# Designing a small helical binder for an Enterococcus MarR-type protein

A tryptophan offers its broad ring from a helix near the start of the target, an HTH MarR-type domain-containing protein from Enterococcus. Against this site sits an 82-residue minibinder with three helices.

Target sequence: MSKKERRLADWLALSQLLASVDSCLEEQLKSEAGLALNEFYVLYFLSVEGAKKMRLQQLQEKMPLSQSALSRLIGRMEDKRCGVIKRHICTDDKRGIYISVTDKGLEKVAAAEQVVDKVLREVFEQQPILAGFYKSKG

Starting binder: DEEEEEEEEQLRRLAKAIERMFNRFERDDENGQDPNELEVLQFFRKMQYFFRQSADRGSPLAREFLRLLDRLFDVFFYRRRR

This is the structural model for those sequences.
Amino acid sequence: MSKKERRLADWLALSQLLASVDSCLEEQLKSEAGLALNEFYVLYFLSVEGAKKMRLQQLQEKMPLSQSALSRLIGRMEDKRCGVIKRHICTDDKRGIYISVTDKGLEKVAAAEQVVDKVLREVFEQQPILAGFYKSKG
Amino acid sequence: DEEEEEEEEQLRRLAKAIERMFNRFERDDENGQDPNELEVLQFFRKMQYFFRQSADRGSPLAREFLRLLDRLFDVFFYRRRR
């Protein structure tokens, strides 16, 4: 087996592991926090931003989503009855659109972080390829 | 066609963004800073997205993915030896 074939096979194995981690996170987030995984990441990135807001374009750069997919996700999150984010449109089109997290959104992401931390601790401790990345922790 | 060319350009920009994340991880490692687990997972999600999008796009993007893949394994396997 060539080096290229070996690396690709290893990537496919790693991808299956990561898909199972994502599935576990999705299940736990829905069950314990009422969030889809991509909804959690939107709230998380906004929550760690100092101003608790960022331009839609900046958020798109942090997400593994197309611009159209992100716009649809933002629309769904804005439409939810409890309102976890807000979209702000500048009156000057030089500024564009930005997204902020609400106080309700901050509460939701804080609770969700505990669920995520529990899952990730178990995964990174139990999977040698991931644990090896964090030698100081393991 | 124009749509396919635009998608390829988006993927080339994504590859550059992934490469910048590699550079940041290596710089942080030299400074003794571990990345948090969410940053690692988001990095892998970007790699998976690029892989899925590049698989049907032909030779130059496939070669770029293989280059990123080699770097990925060098970064992670090399860190385990340290």

Every structure here is a computer model, and every verdict on whether a mutation helps, hurts or leaves binding alone is calculated, not measured. Each mutant of the binder is made from the best design so far and compared with it.

## Helix 2 and its surroundings

What happens when N36D, in the loop before helix 2, joins M47L, within that helix? Predicted affinity decreases sharply. In the starting binder, N36 hydrogen-bonds through its backbone to target Y134, and M47 rests against the tryptophan, target W11. The mutant cannot be placed reliably on the target, so its contacts are unknown. The added charge or the branched leucine might fit badly, but this pair cannot tell us which.

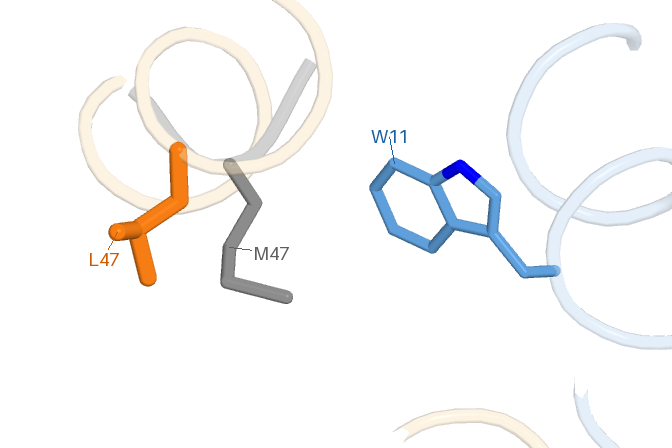
M47L is laid onto the earlier design's pose beside target W11, with the old side chain gray, the new one orange and the target's residues blue. Each close-up shows one of several predicted models, with close polar atoms joined by dashes; the description keeps to bonds found in a majority of the models.

How does R45Y, in the middle of helix 2, fare on its own? It is a far poorer predicted binder. Binder R45 hydrogen-bonds to target N38 and lies along target Y41 and P64, while the tyrosine mutant finds no dependable binding position. Arginine is long, flexible and positively charged at its tip, and a stiff ring probably cannot follow the same path.

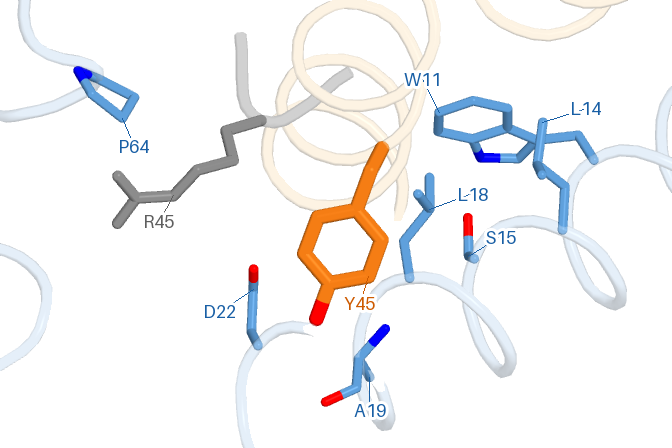
R45Y is overlaid on the earlier pose, with target W11, L18, D22 and P64 among the residues drawn.

And what about R45F, the same ring without its hydroxyl? This mutant too is predicted to bind much more weakly, again with an uncertain placement. Phenylalanine has no side-chain group to replace the hydrogen bond to target N38. Since both rings fare badly, the likely problem is their shape or the loss of arginine's charged tip, rather than the hydroxyl.

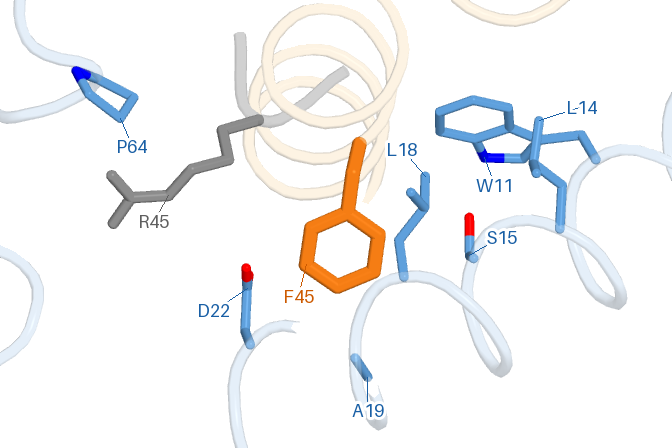
R45F is overlaid on the earlier pose near target W11, L18, D22 and P64.

What do Y49M in helix 2, L66Q and L69Q in helix 3, and R82V at the tail do together? Predicted affinity decreases. Binder M49 keeps the tyrosine's contact with target P64. Binder L69 sits firmly against target R7 and W11, whereas Q69 only grazes them. Positions 66 and 82 have little hold on the target before or after. New contacts elsewhere, including a hydrogen bond from binder N36 to target Y44, do not compensate. Losing a nonpolar neighbor of the tryptophan is a plausible cause, though no mutation is tested separately. The starting binder remains the best design so far.

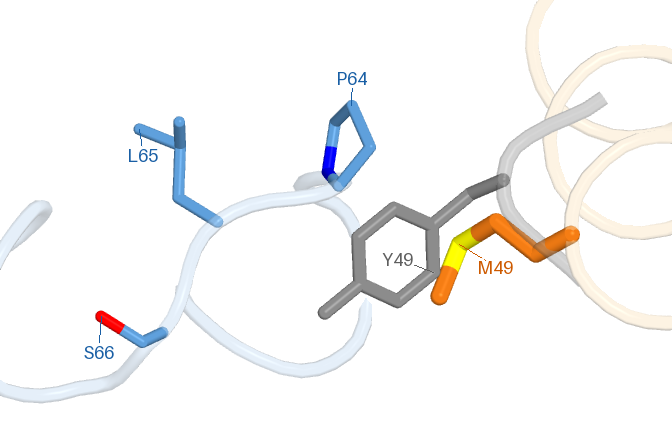
Y49M is shown with target P64, L65 and S66.

## The beginning of helix 2

What comes of pairing A17Y in helix 1 with L41Y in helix 2? Predicted affinity is essentially unchanged. Binder L41 touches the nonpolar side chains of target V21, L120 and F124. Its tyrosine replacement gives up F124, reaches target L18, L25 and Y41, and hydrogen-bonds to both the backbone and side chain of target D22. Binder Y17 meets target K62, where alanine has no lasting contact. The added contacts do not explain the flat result, and the pair is not kept.

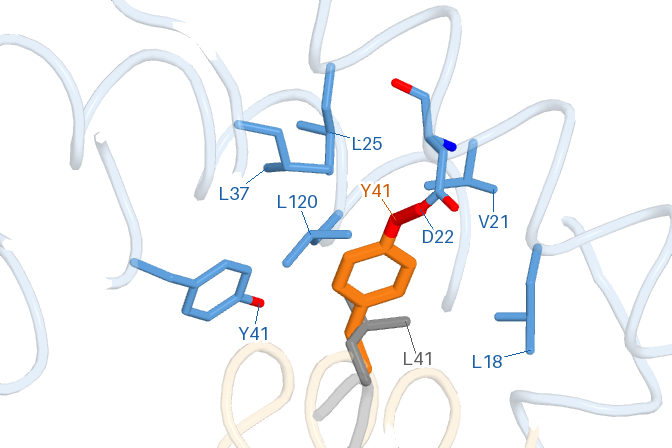
L41Y is shown among target L18, V21, D22, L25, Y41 and L120.

What if L41Y comes instead with E37L, one helical turn earlier? This mutant is predicted to bind more tightly and becomes the best design so far. Binder Y41 again hydrogen-bonds to target D22, and now also to the backbone of target L18. Binder E37 holds a charge against the largely nonpolar target L120, F124 and Y134. Leucine keeps those neighbors and adds target R121, although a backbone hydrogen bond to Y134 disappears. Leucine seems better suited to this oily patch, and tyrosine to a pocket with both nonpolar and polar parts. Neither is tried alone, so the gain belongs to the pair, and both are carried forward.

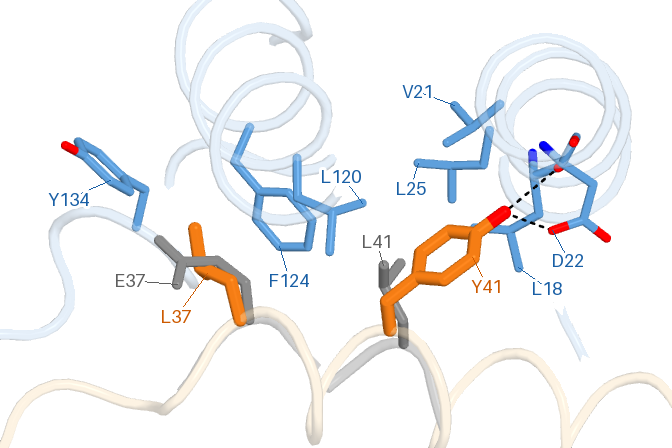
L41Y and E37L are shown with target L18, V21, D22, L25, L120, F124 and Y134.

How does the binder respond to L38H in helix 2 with F65M in helix 3? It becomes a much poorer predicted binder. Binder L38 nestles among target F40, Y44, E113 and V116, and binder F65 leans on target W11. The mutant has no trustworthy arrangement on the target. Putting polar histidine in a mostly nonpolar hollow could be costly, as could removing a ring beside the tryptophan.

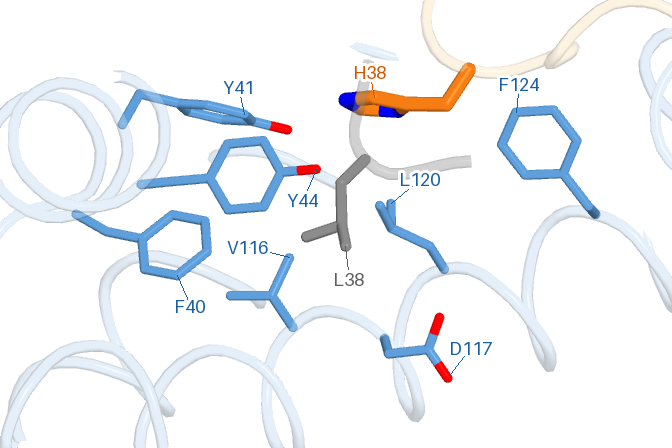
L38H is laid onto the earlier pose among target F40, Y41, Y44, V116 and L120.

What is the effect of D34P, in the loop leading into helix 2? Predicted affinity stays about level. Binder D34 only brushes target K137, and proline makes no persistent target contact. In this design the position appears to contribute little, so trading a charge for a rigid residue hardly matters. The aspartate stays.

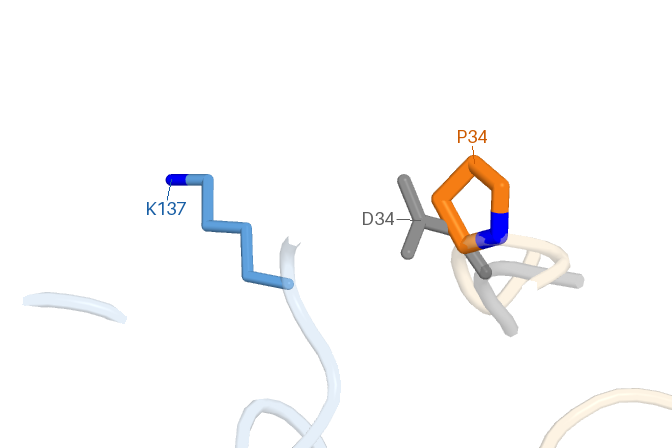
D34P is shown with target K137.

## The loop, the middle of helix 2 and helix 3

What follows from combining Q10E in helix 1, N36V in the loop, and F73W and F76S in helix 3? Predicted affinity decreases steeply, and the model cannot settle on a complex. Before the change, binder N36 hydrogen-bonds to target Y44, binder F73 covers target R7, D10 and W11, and binder F76 meets target F133. Binder Q10 makes only glancing contact. Valine has no polar side chain, tryptophan needs more room, and serine removes an aromatic surface, so several causes are possible.

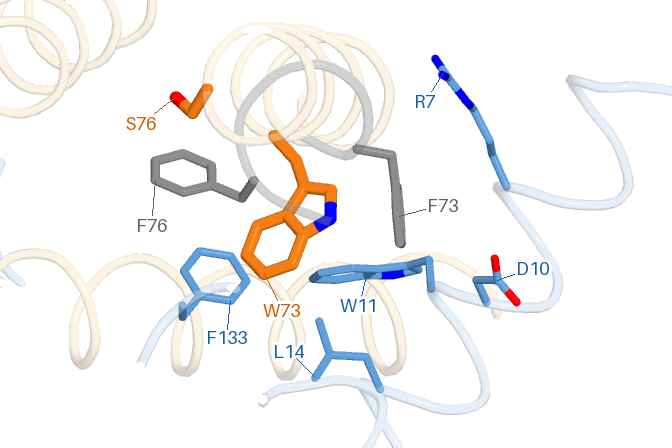
F73W and F76S are overlaid on the earlier pose with target R7, D10, W11, L14 and F133.

Where do L37I and K46D in helix 2, with F73Y and D74I in helix 3, leave the design? It is predicted to bind far more weakly, with no reliable placement. Binder K46 runs along target K62, M63 and P64 and hydrogen-bonds to the backbone of target E61. A short, negative aspartate may suit that stretch poorly, especially near a glutamate. D74I also removes the charge that forms a salt bridge with target R7, while the other mutations reshape side chains facing target F124 and W11. The blame cannot be assigned to any one.

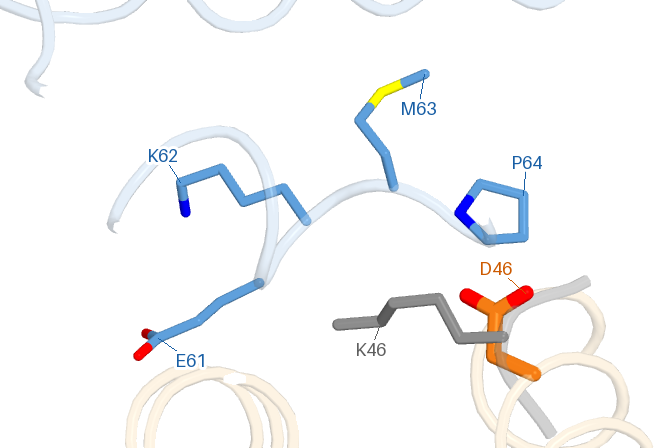
K46D is laid onto the earlier pose beside target E61, K62, M63 and P64.

What does the loop mutation N36F do alone? The result is a far poorer predicted binder whose position on the target is uncertain. Phenylalanine cannot reproduce the side-chain hydrogen bond that asparagine can offer target Y44. Asparagine also often helps a loop turn into a helix. Either role could matter, and a need for asparagine would fit the earlier mutants containing N36D and N36V, though those carry other mutations.

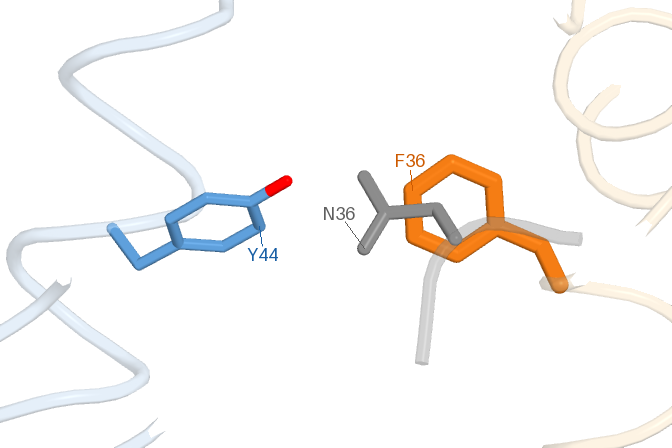
N36F is overlaid on the earlier pose next to target Y44.

How does K46L, in helix 2, compare? Predicted affinity increases, and this single mutation is carried forward. Leucine gives up the hydrogen bond to the backbone of target E61 but keeps contact with target K62, M63 and P64. Elsewhere, binder E39 gains a hydrogen bond to target Y44 and binder Q48 reaches target L18. Position 46 seems to benefit more from nonpolar contact with methionine and proline than from a charge, a reading that also fits the mutant containing K46D.

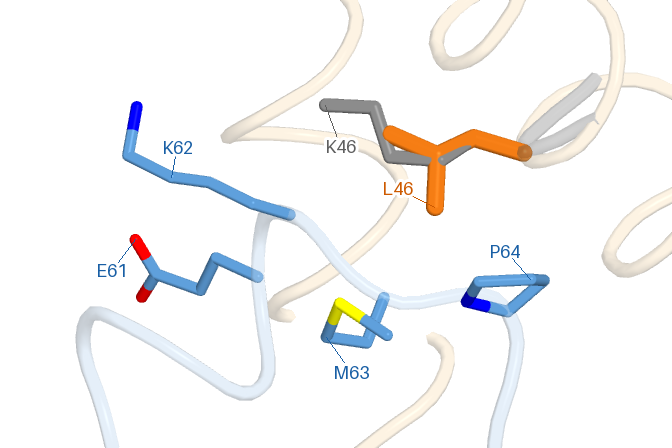
K46L is shown with target E61, K62, M63 and P64.

What happens with F73Q and F76W, both in helix 3? The mutant is predicted to bind about as tightly as before and is not kept. Binder Q73 retains contact with target R7 but loses target D10, which binder F77 picks up. Binder W76 meets target F133 just as phenylalanine does. The salt bridge from binder D74 to target R7 disappears, while binder R80 gains a hydrogen bond to the backbone of target G132. These shifts may offset one another, and they suggest that neither F73 nor that salt bridge is indispensable.

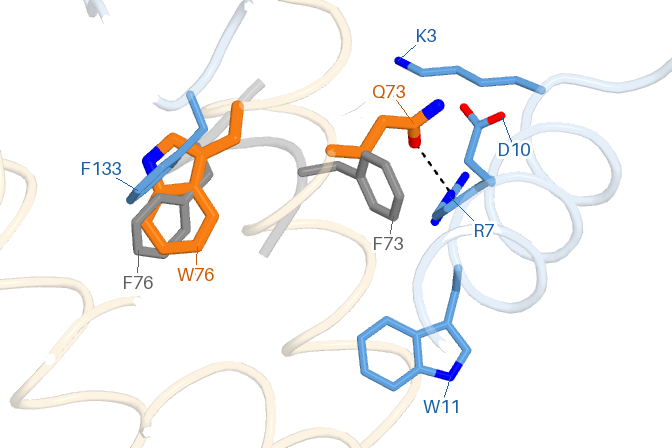
F73Q and F76W are shown with target R7, D10, W11 and F133.

## Helix 1 and the faces of helix 2

What do Q10R and L14K in helix 1, P35L in the loop and F51D in helix 2 do as a group? They make a better predicted binder, and all four enter the best design so far. At binder position 10, the contact moves from target Q60 to Q67. Where binder L14 only skims target E61, lysine hydrogen-bonds to the backbone of target Q60 and M63. Binder L35 reaches target F133, while the proline has no stable contact. Binder D51 trades phenylalanine's contacts with target W11 and L12 for a hydrogen bond to W11, whose ring NH is a natural donor. Binder D34 also gains a salt bridge with target K137. Any of these could contribute.

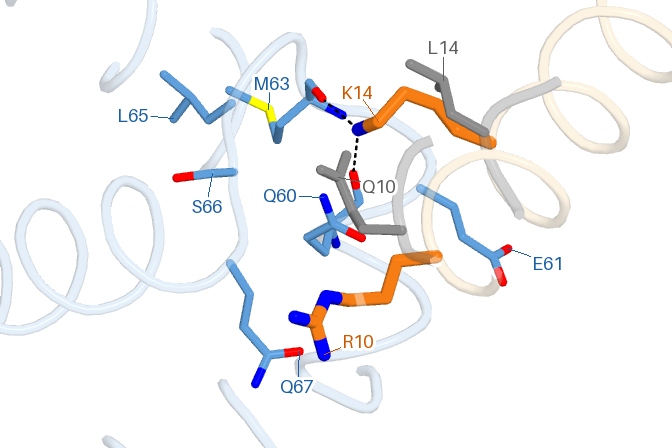
Q10R and L14K are shown with target Q60, E61, M63, L65, S66 and Q67.

What if R10Q restores the glutamine in helix 1 while L72K changes helix 3? Predicted affinity decreases, so neither mutation is kept. Binder Q10 makes only faint contact with target Q60 and Q67, where arginine rests against Q67. Binder L72 touches target F133, but lysine holds no steady contact there, perhaps because its charged tip prefers water. The salt bridge from binder D34 to target K137 is lost too. Because the reversal comes with L72K, it does not establish the arginine's own value.

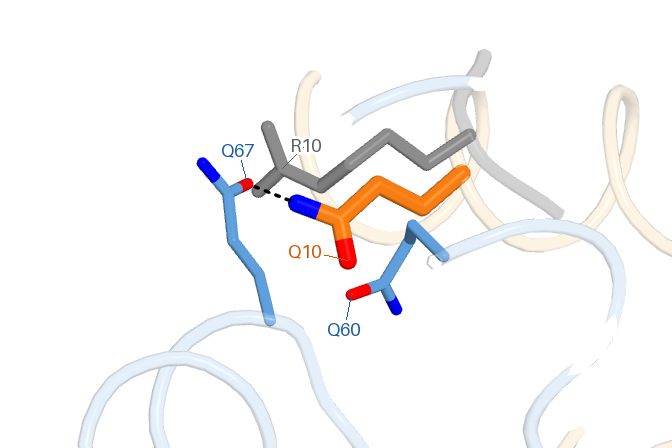
R10Q is shown with target Q60 and Q67.

How does Q48V, in helix 2, fare? Predicted affinity shows no clear change. Glutamine touches target W11 and L18, and the shorter valine keeps only W11. Position 48 apparently needs neither a polar tip nor the extra reach. With nothing gained, the glutamine stays.

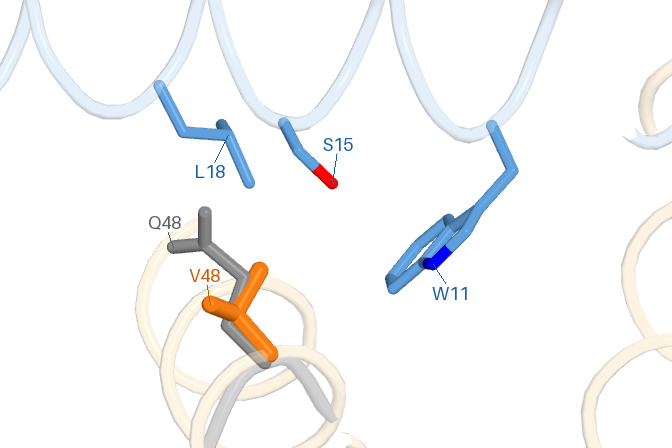
Q48V is shown with target W11, S15 and L18.

What does Q42M, also in helix 2, bring? The mutant is predicted to bind more weakly and is set aside. Both side chains lie against target Y41 and F45, and methionine adds target M63 and P64. It loses, however, the glutamine's hydrogen bond to the backbone of target K62, and some helix 3 contacts shift. The extra nonpolar contact probably fails to repay the loss of that polar link.

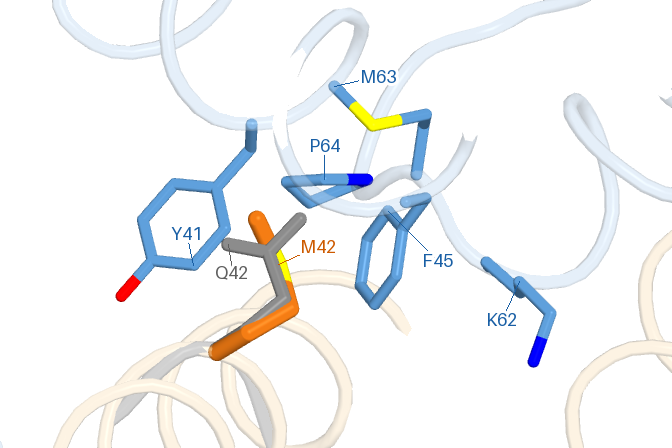
Q42M is shown with target Y41, F45, K62, M63 and P64.

## The interface as a whole

The best design overall carries Q10R, L14K, P35L, E37L, L41Y, K46L and F51D. It is a far better predicted binder than the starting design, and its interface is modelled with confidence.

Final binder: DEEEEEEEERLRRKAKAIERMFNRFERDDENGQDLNLLEVYQFFRLMQYFDRQSADRGSPLAREFLRLLDRLFDVFFYRRRR

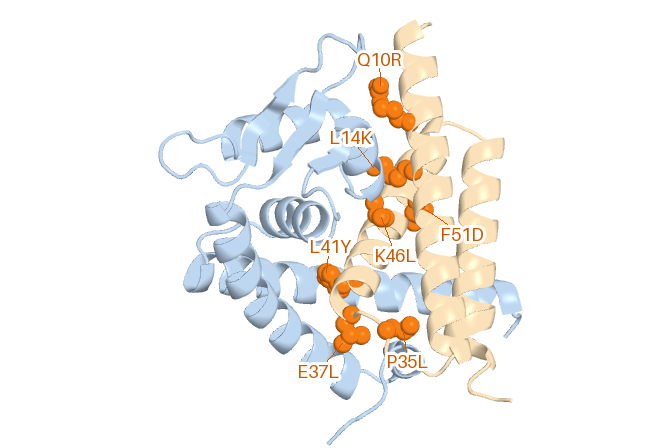
The whole final complex is shown with the target pale blue, the binder pale orange and the side chains that differ from the start as orange spheres.

The predictions favor a binder whose second helix carries the core of the interface. They favor nonpolar L37 against target L120 and F124, together with a tyrosine at 41 that lies among target L18, V21 and L25 and hydrogen-bonds to D22. Leucine at binder position 46 suits target M63 and P64. The best design also keeps binder L38 by target F40 and Y44, surrounds target W11 with binder M47, F65 and L69, and faces target F133 with binder L35, L72 and F76, although these positions are changed only in combinations.

Single mutations support keeping three polar binder residues: N36, which hydrogen-bonds to target Y44; Q42, which bonds to the backbone of target K62; and R45, which in the final model bonds to target N38 and forms a salt bridge with D22. Binder R10, K14 and D51 add polar side chains that are favored as part of a group, while positions 34 and 48 tolerate the replacements tried.

The predictions argue against aromatic rings at binder positions 36 and 45 and against methionine at 42. More tentatively, they disfavor an acid at 46 and polar or charged replacements for the leucines at 38, 69 and 72.